# Designing a minibinder against a Nitrobacteraceae barstar (barnase inhibitor) domain-containing protein

Target sequence: MRLRRWGRAEARPTEEADRIAMRTIELDASNWRTPPDFVSALKAALGAPEWHGSNVVAFVDSMVAGGINALKPPYVIKVVNATKLAPEVIDLIRAVSSAVERTRVRRLARTGEDVAVSLAIGN

Starting binder: NANADKALEALKKARKEGDKELALKIFLQMLYQYSDTSEDLIEEYEETGDSEKVIKKLKSAKNYSKKLKKLKKLVVKFVLGGDDEEEEEEEEE

Co-folded model of the target and the binder:
Amino acid sequence: MRLRRWGRAEARPTEEADRIAMRTIELDASNWRTPPDFVSALKAALGAPEWHGSNVVAFVDSMVAGGINALKPPYVIKVVNATKLAPEVIDLIRAVSSAVERTRVRRLARTGEDVAVSLAIGN
Amino acid sequence: NANADKALEALKKARKEGDKELALKIFLQMLYQYSDTSEDLIEEYEETGDSEKVIKKLKSAKNYSKKLKKLKKLVVKFVLGGDDEEEEEEEEE
Repeated sequence: MRLRRWGRAEARPTEEADRIAMRTIELDASNWRTPPDFVSALKAALGAPEWHGSNVVAFVDSMVAGGINALKPPYVIKVVNATKLAPEVIDLIRAVSSAVERTRVRRLARTGEDVAVSLAIGN
Repeated sequence: NANADKALEALKKARKEGDKELALKIFLQMLYQYSDTSEDLIEEYEETGDSEKVIKKLKSAKNYSKKLKKLKKLVVKFVLGGDDEEEEEEEEE
């Protein structure tokens, strides 16, 4: 039976499509102790190849320039349970997040194309 | 470390498959990890997005670690058609 009140269910696709289009991936930081713990989790979330580098520039290249990670834009990577992280881990997360954002802004200004990727700390 | 061995394996596969863009991306990821002298080139790549321009500059640079020199030879030959000067300046040593 194809009743017209089923059209209300179609409004849900708008909300679901927004969530799907901005795919959110949560990284649980509760057990991270050192910067390598963050790096490993980020690589896994990106589906990075085994030869992927481990520093800020490596992530900026693979996330914004793209072409090597299994995870494709658009996405948001959200670090959760981060309130007890050591300062050096927080600093690295913020360095990657800031560098990705700056590179997105520069690329958009230069080419007119925005690569909708981001990394944020979410509590 | 193990990343260099995996990068070499991936580069050989990209060359066999004719994938020049992937070969360049593999080399750039290794450059970010293993070169202290690459920061200006990395910054230029971030600003321009022009990977071939970057690899042409890398072709002429001489201060590579031993690991990167091997990878550089393979990438430049594959991507730019094998007209680099990699052996001419190293054979004096």

Every structure and every effect on binding described here is a computed prediction, not a measurement.

## Gln29 to Ile

The binder's Gln29 packs against the target's Trp51, His52, Ala58 and Ile68 and hydrogen-bonds to the backbone of Gly53 and Ala58. What happens with isoleucine there?

Result: The mutant ranks far lower than the start and cannot be placed reliably on the target. Isoleucine cannot form side-chain hydrogen bonds, which probably help anchor the binder's second helix.

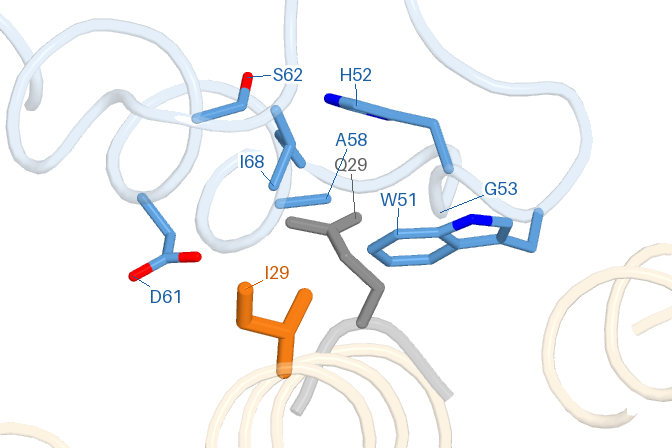
Gln29 to Ile near the target's Trp51, Gly53 and Ala58, with the old side chain gray, the new one orange and target residues blue. In every panel, a dashed line is a polar contact in that particular model; the text counts only contacts that most of the models share.

## Ala7 to Ile and Leu22 to Val

Binder residues Ala7 and Leu22 both rest on the target's Trp51. How do isoleucine and valine compare?

Result: Binding is predicted to be weaker, with no dependable pose. Either substitution could disturb the fit around the tryptophan.

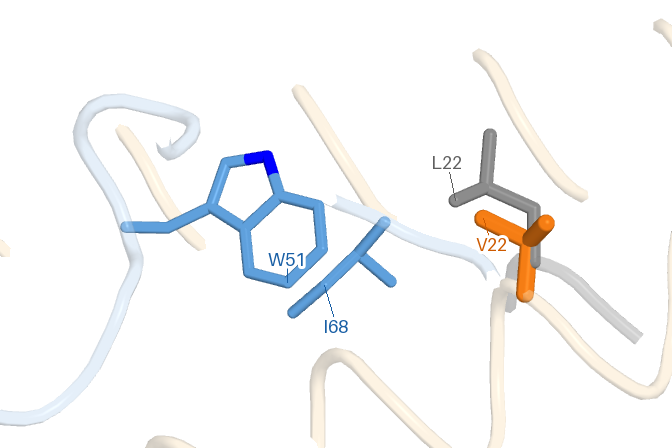
Leu22 to Val beside the target's Trp51 and Ile68.

## Tyr32 to Asn

The binder's Tyr32 lies against the target's Val57, Ala58 and Asp61, hydrogen-bonding to Asp61 and, through its own backbone, to Asn55. What does asparagine do here?

Result: The mutant ranks far lower, and its placement is uncertain. Asparagine apparently offers too little in return for the tyrosine's contacts.

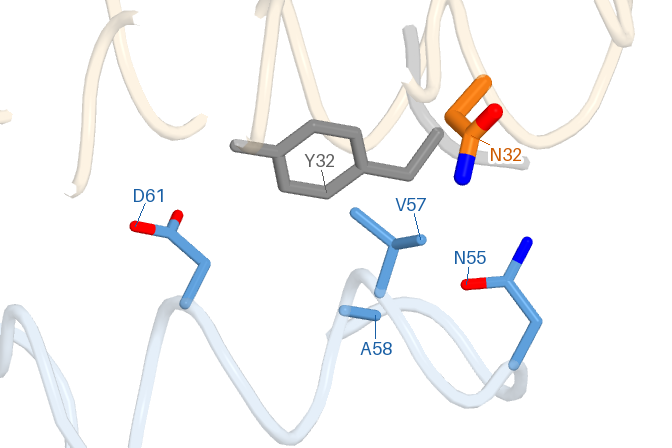
Tyr32 to Asn, overlaid on the earlier pose, with the target's Asn55, Val57 and Asp61.

## Ala7 to Phe

The binder's Ala7, in the first helix, touches the target's Trp51. What if it alone becomes phenylalanine?

Result: This mutant is predicted to bind more weakly. Phe7 still meets Trp51 but gains no new partner, so the spot may suit a small side chain.

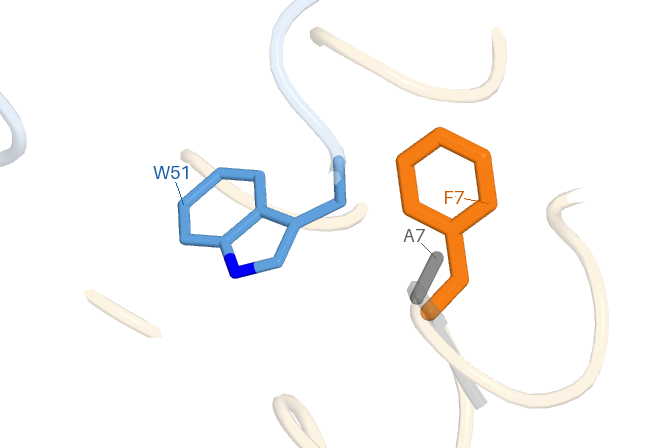
Ala7 to Phe beside the target's Trp51.

## Glu46 to Met

In the binder's third helix, Glu46 forms a salt bridge with the target's Arg106. How does methionine fare?

Result: Predicted binding is tighter, and this becomes the best design so far. Met46 packs against the target's Val57, Val60, Asp61 and Thr103, and its backbone hydrogen-bonds to Arg107. The binder's Glu43 takes over the bridge to Arg106, so the gain probably comes from adding nonpolar packing while retaining a charge pair.

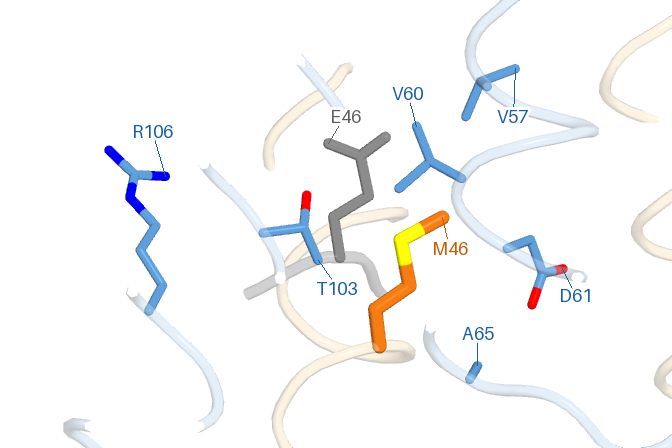
Glu46 to Met among the target's Val57, Val60, Thr103 and Arg106.

## Tyr32 to Lys

The binder's Tyr32 sits by the target's Asn55, Val57, Ala58 and Asp61. What is the effect of lysine?

Result: It ranks far below the best design so far, without a trustworthy pose. A flexible, positive chain seems a poor match for this site, despite the nearby aspartate.

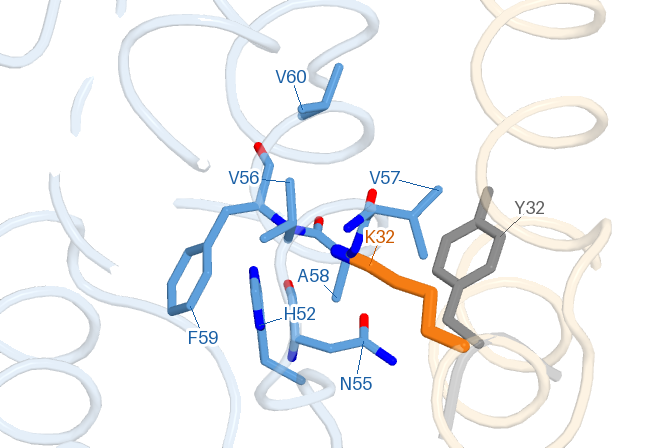
Tyr32 to Lys, overlaid on the earlier pose, near the target's Asn55, Val57 and Ala58.

## Lys25 to Gln

The binder's Lys25 hydrogen-bonds to the backbone of the target's Gly66 and lies along Gly67 and Ile68. What changes with glutamine?

Result: The ranking barely moves, and lysine stays. Gln25 loses the hydrogen bond but packs against the target's Gly66 and Ile68, while the binder's Met46 reaches target Ala65. Positive charge appears dispensable here.

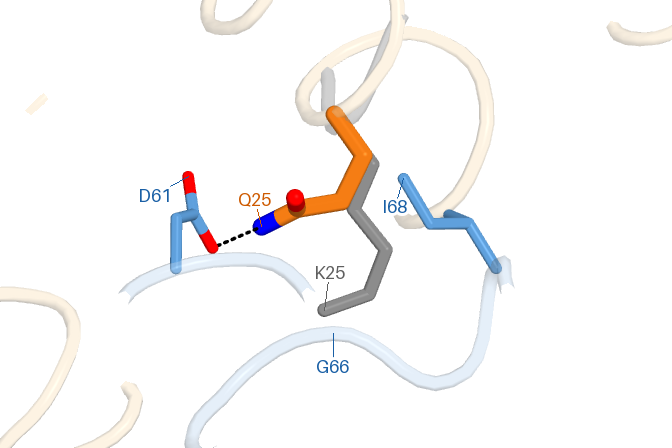
Lys25 to Gln, with the old binder overlaid on the new pose, near the target's Gly66 and Ile68.

## Ile42 to Leu

The binder's Ile42 contacts the target's Val57. How does its isomer leucine compare?

Result: Predicted binding is about the same, so isoleucine remains. Leu42 also covers Val57, suggesting that either nonpolar shape serves. The binder's Met46 loses target Asp61 and moves its backbone hydrogen bond from Arg107 to Arg110.

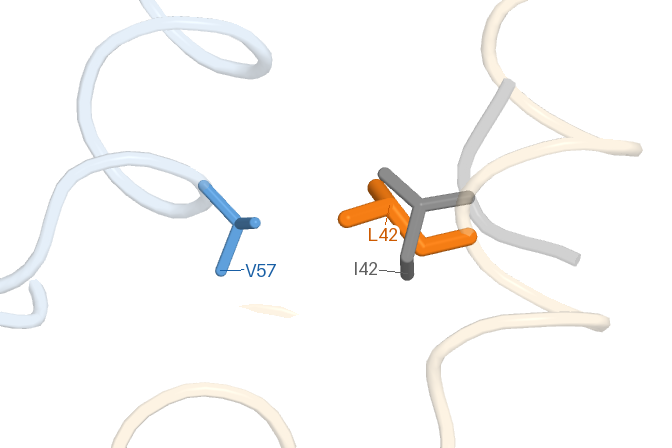
Ile42 to Leu beside the target's Val57.

## Asn3 to Ile, Glu9 to Lys, Gln29 to His and Ile42 to Gln

The binder's Asn3 grazes the target's Glu50, Trp51 and His52, and its Glu9 has no steady contact. Its Gln29 bonds to the backbone of target Gly53 and Ala58, and its Ile42 touches Val57. What do these substitutions do together?

Result: The mutant ranks lower. Ile3 reaches the target's Trp51, Gln42 stays on Val57, and Lys9 finds no steady partner. His29 keeps the Gly53 bond but trades the Ala58 bond for one to Asp61. That trade or the polar residue at 42 may be costly, but the effects cannot be separated.

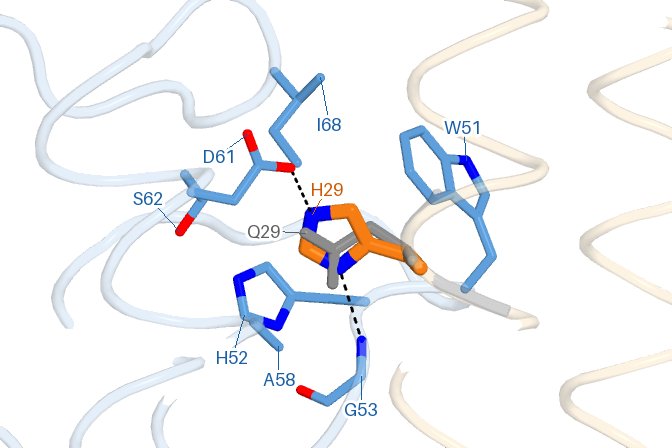
Gln29 to His near the target's Trp51, Gly53, Ala58 and Asp61.

## Lys25 to Met

The binder's Lys25 meets the target's loop from Gly66 to Ile68. What happens with similarly long methionine?

Result: Binding is predicted to be far weaker. Met25 touches only the target's Ile68, and the binder's Met46 loses its bond to target Arg107. Glutamine also gives up the Gly66 hydrogen bond without penalty, so a polar tip may matter more than that particular bond.

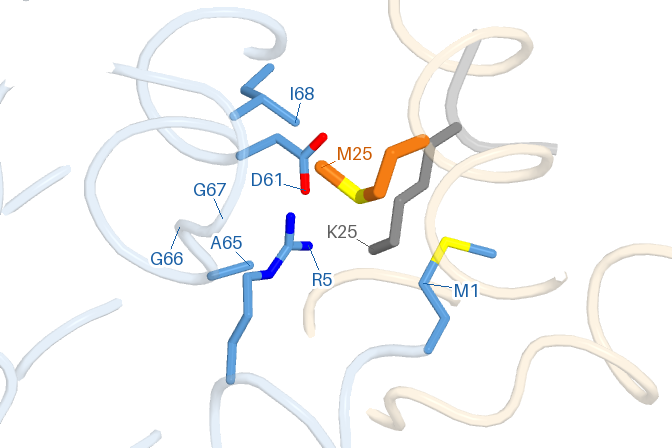
Lys25 to Met near the target's Asp61, Gly66 and Ile68.

## Asn3 to Val, Lys20 to Pro, Gln33 to Asn and Glu88 to Asp

The binder's Asn3 only brushes the target around Trp51, and its Gln33 hydrogen-bonds to the backbone of target Ser54. Binder residues Lys20 and Glu88 make no lasting contact. How does this combination fare?

Result: It ranks higher, and all four substitutions are carried forward. Val3 packs against the target's Trp51, while Asn33 keeps the Ser54 bond and adds contact with Gly53. Pro20 and Asp88 stay off the interface. The extra packing may help, though no single substitution can be credited.

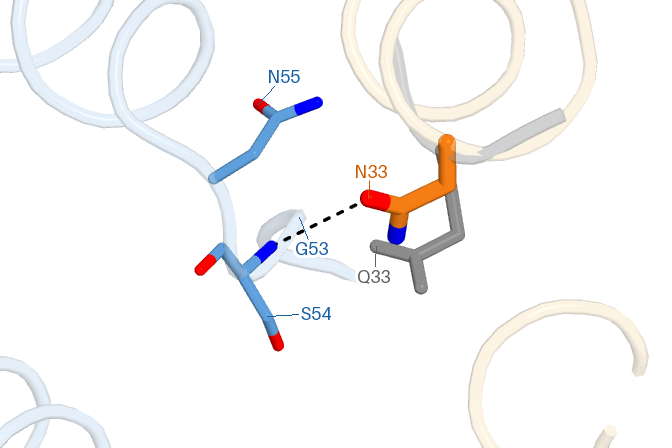
Gln33 to Asn beside the target's Gly53, Ser54 and Asn55.

## Tyr32 to Asp and Ser65 to Thr

The binder's Tyr32 contacts the target's Asn55, Val57, Ala58 and Asp61, while its loop residue Ser65 has no steady partner. What follows from changing both?

Result: The mutant is predicted to bind more tightly and becomes the best design so far. Asp32 packs against the target's Gly53 and hydrogen-bonds to Asn55 and the Ser54 backbone; Thr65 remains off the interface. The binder's Lys25 gains a salt bridge to target Asp61, although its Leu22 leaves Trp51. Since similarly sized asparagine ranks far lower at 32, the negative charge may matter, perhaps by accepting hydrogen bonds more strongly.

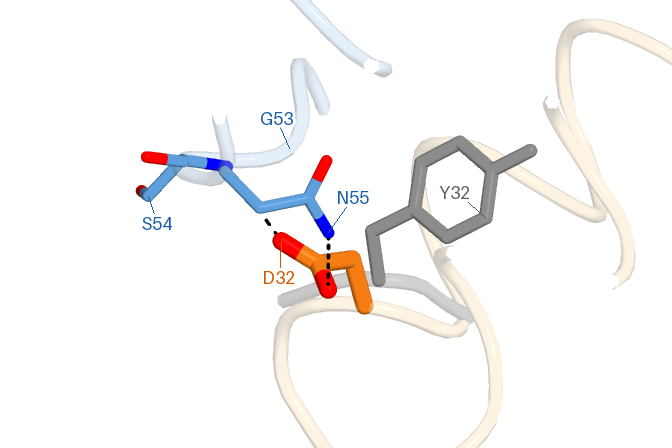
Tyr32 to Asp, with the old binder overlaid on the new pose, by the target's Gly53, Ser54 and Asn55.

## Ala10 to Val and Asp32 to Phe

The binder's Ala10 touches the target's Trp51, and its Asp32 bonds to target Ser54 and Asn55. What do larger, nonpolar replacements do?

Result: The ranking falls sharply, and no reliable pose emerges. Phenylalanine cannot make the aspartate's side-chain hydrogen bonds, and valine may crowd Trp51; either could be responsible.

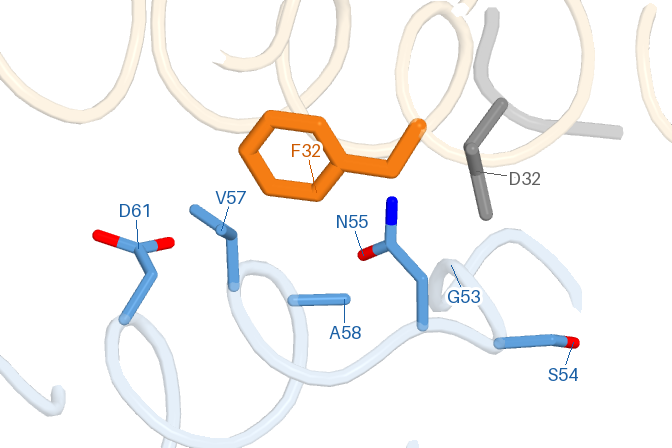
Asp32 to Phe near the target's Ser54, Asn55 and Val57.

## Asn63 to Gly

Asn63 lies in a binder loop without steady target contact. Does glycine there make a difference?

Result: The mutant ranks higher and is carried forward. Gly63 also stays clear of the target, but the binder's Ser38 gains a hydrogen bond to target Asn55. The contacts do not explain this indirect effect.

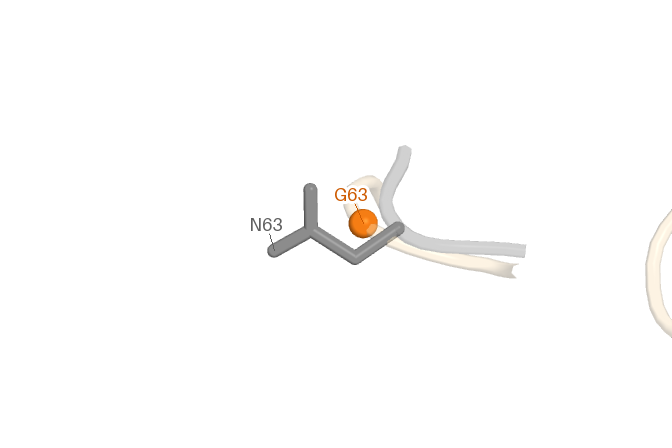
Asn63 to Gly, with no target residue close enough to draw.

## Glu9 to Lys and Ile42 to Gln

The binder's Glu9 has no steady partner, while its Ile42 now packs against the target's Val57, Ala58 and Asp61. How does this pair of substitutions fare?

Result: Predicted binding weakens. Lys9 stays off the interface, Gln42 retains only target Ala58, and the binder's Ser38 loses its bond to target Asn55. Reduced nonpolar packing is a plausible cause, though the charge reversal at 9 may contribute.

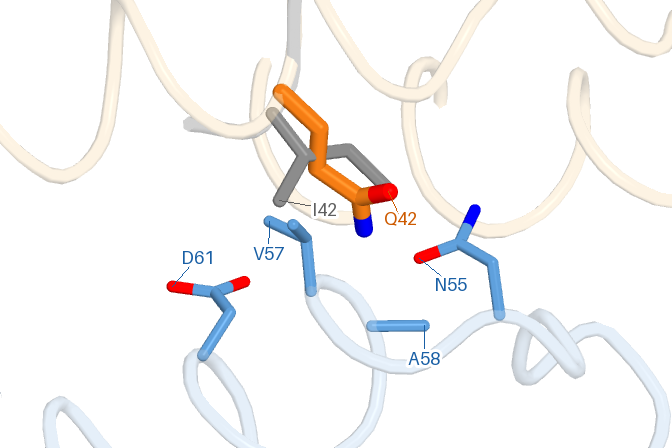
Ile42 to Gln near the target's Val57, Ala58 and Asp61.

## Thr65 to Ser

The binder's Thr65 makes no lasting target contact. What happens when serine returns?

Result: The mutant ranks about level, and threonine stays. Ser65 likewise lacks a partner, which points to Asp32 as the source of the earlier paired gain.

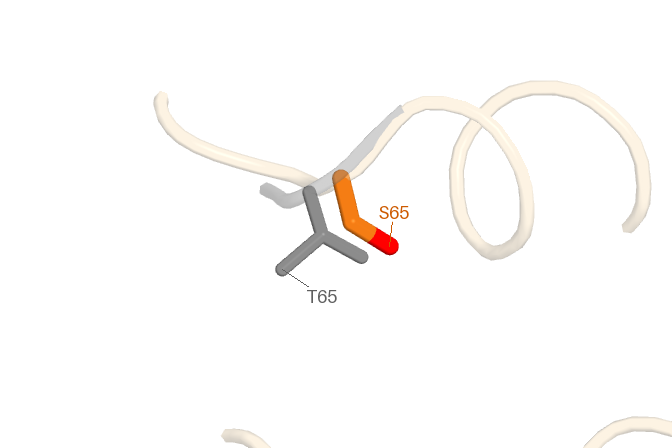
Thr65 to Ser, with no target residue within drawing range.

## The best design overall

The Asn63 to Gly mutant, which includes the substitutions carried forward before it, ranks far higher than the start and has a confidently predicted interface.

Final binder: NAVADKALEALKKARKEGDPELALKIFLQMLDNYSDTSEDLIEEYMETGDSEKVIKKLKSAKGYTKKLKKLKKLVVKFVLGGDDEEEDEEEEE

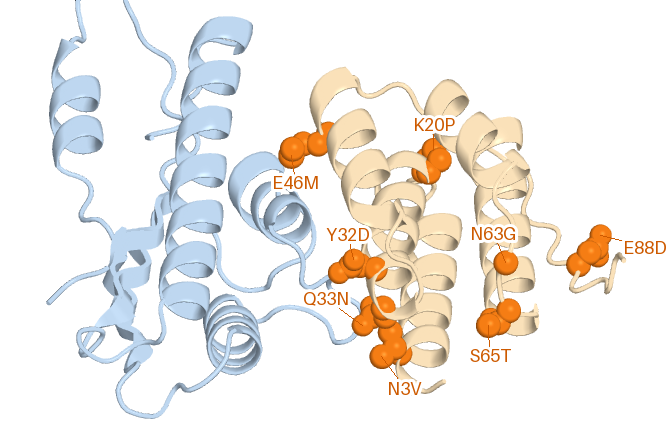
The final complex, with the target pale blue, the binder pale orange and side chains that differ from the start as orange spheres.

## What this target wants

The predictions favor nonpolar packing on either side of a hydrogen-bonding center. The target's Trp51 is surrounded by the binder's Val3, Ala7, Ala10, Ile26 and Met30. The target's helix bearing Val57 and Val60 suits isoleucine or leucine at binder position 42 and methionine at 46, with an acidic residue nearby, finally Glu47, to pair with target Arg106.

In the center, the binder's Gln29 and Asp32 bond to the target's stretch from Gly53 to Ala58, supported by binder Ser38. Binder position 25 favors a long chain with a polar tip, either lysine or glutamine.

The predictions argue against bulk at binder position 7, methionine at 25, isoleucine at 29, and asparagine or lysine at 32. Valine at 10 or 22, histidine at 29, phenylalanine at 32 and glutamine at 42 are also suspect, though each appears only alongside other substitutions.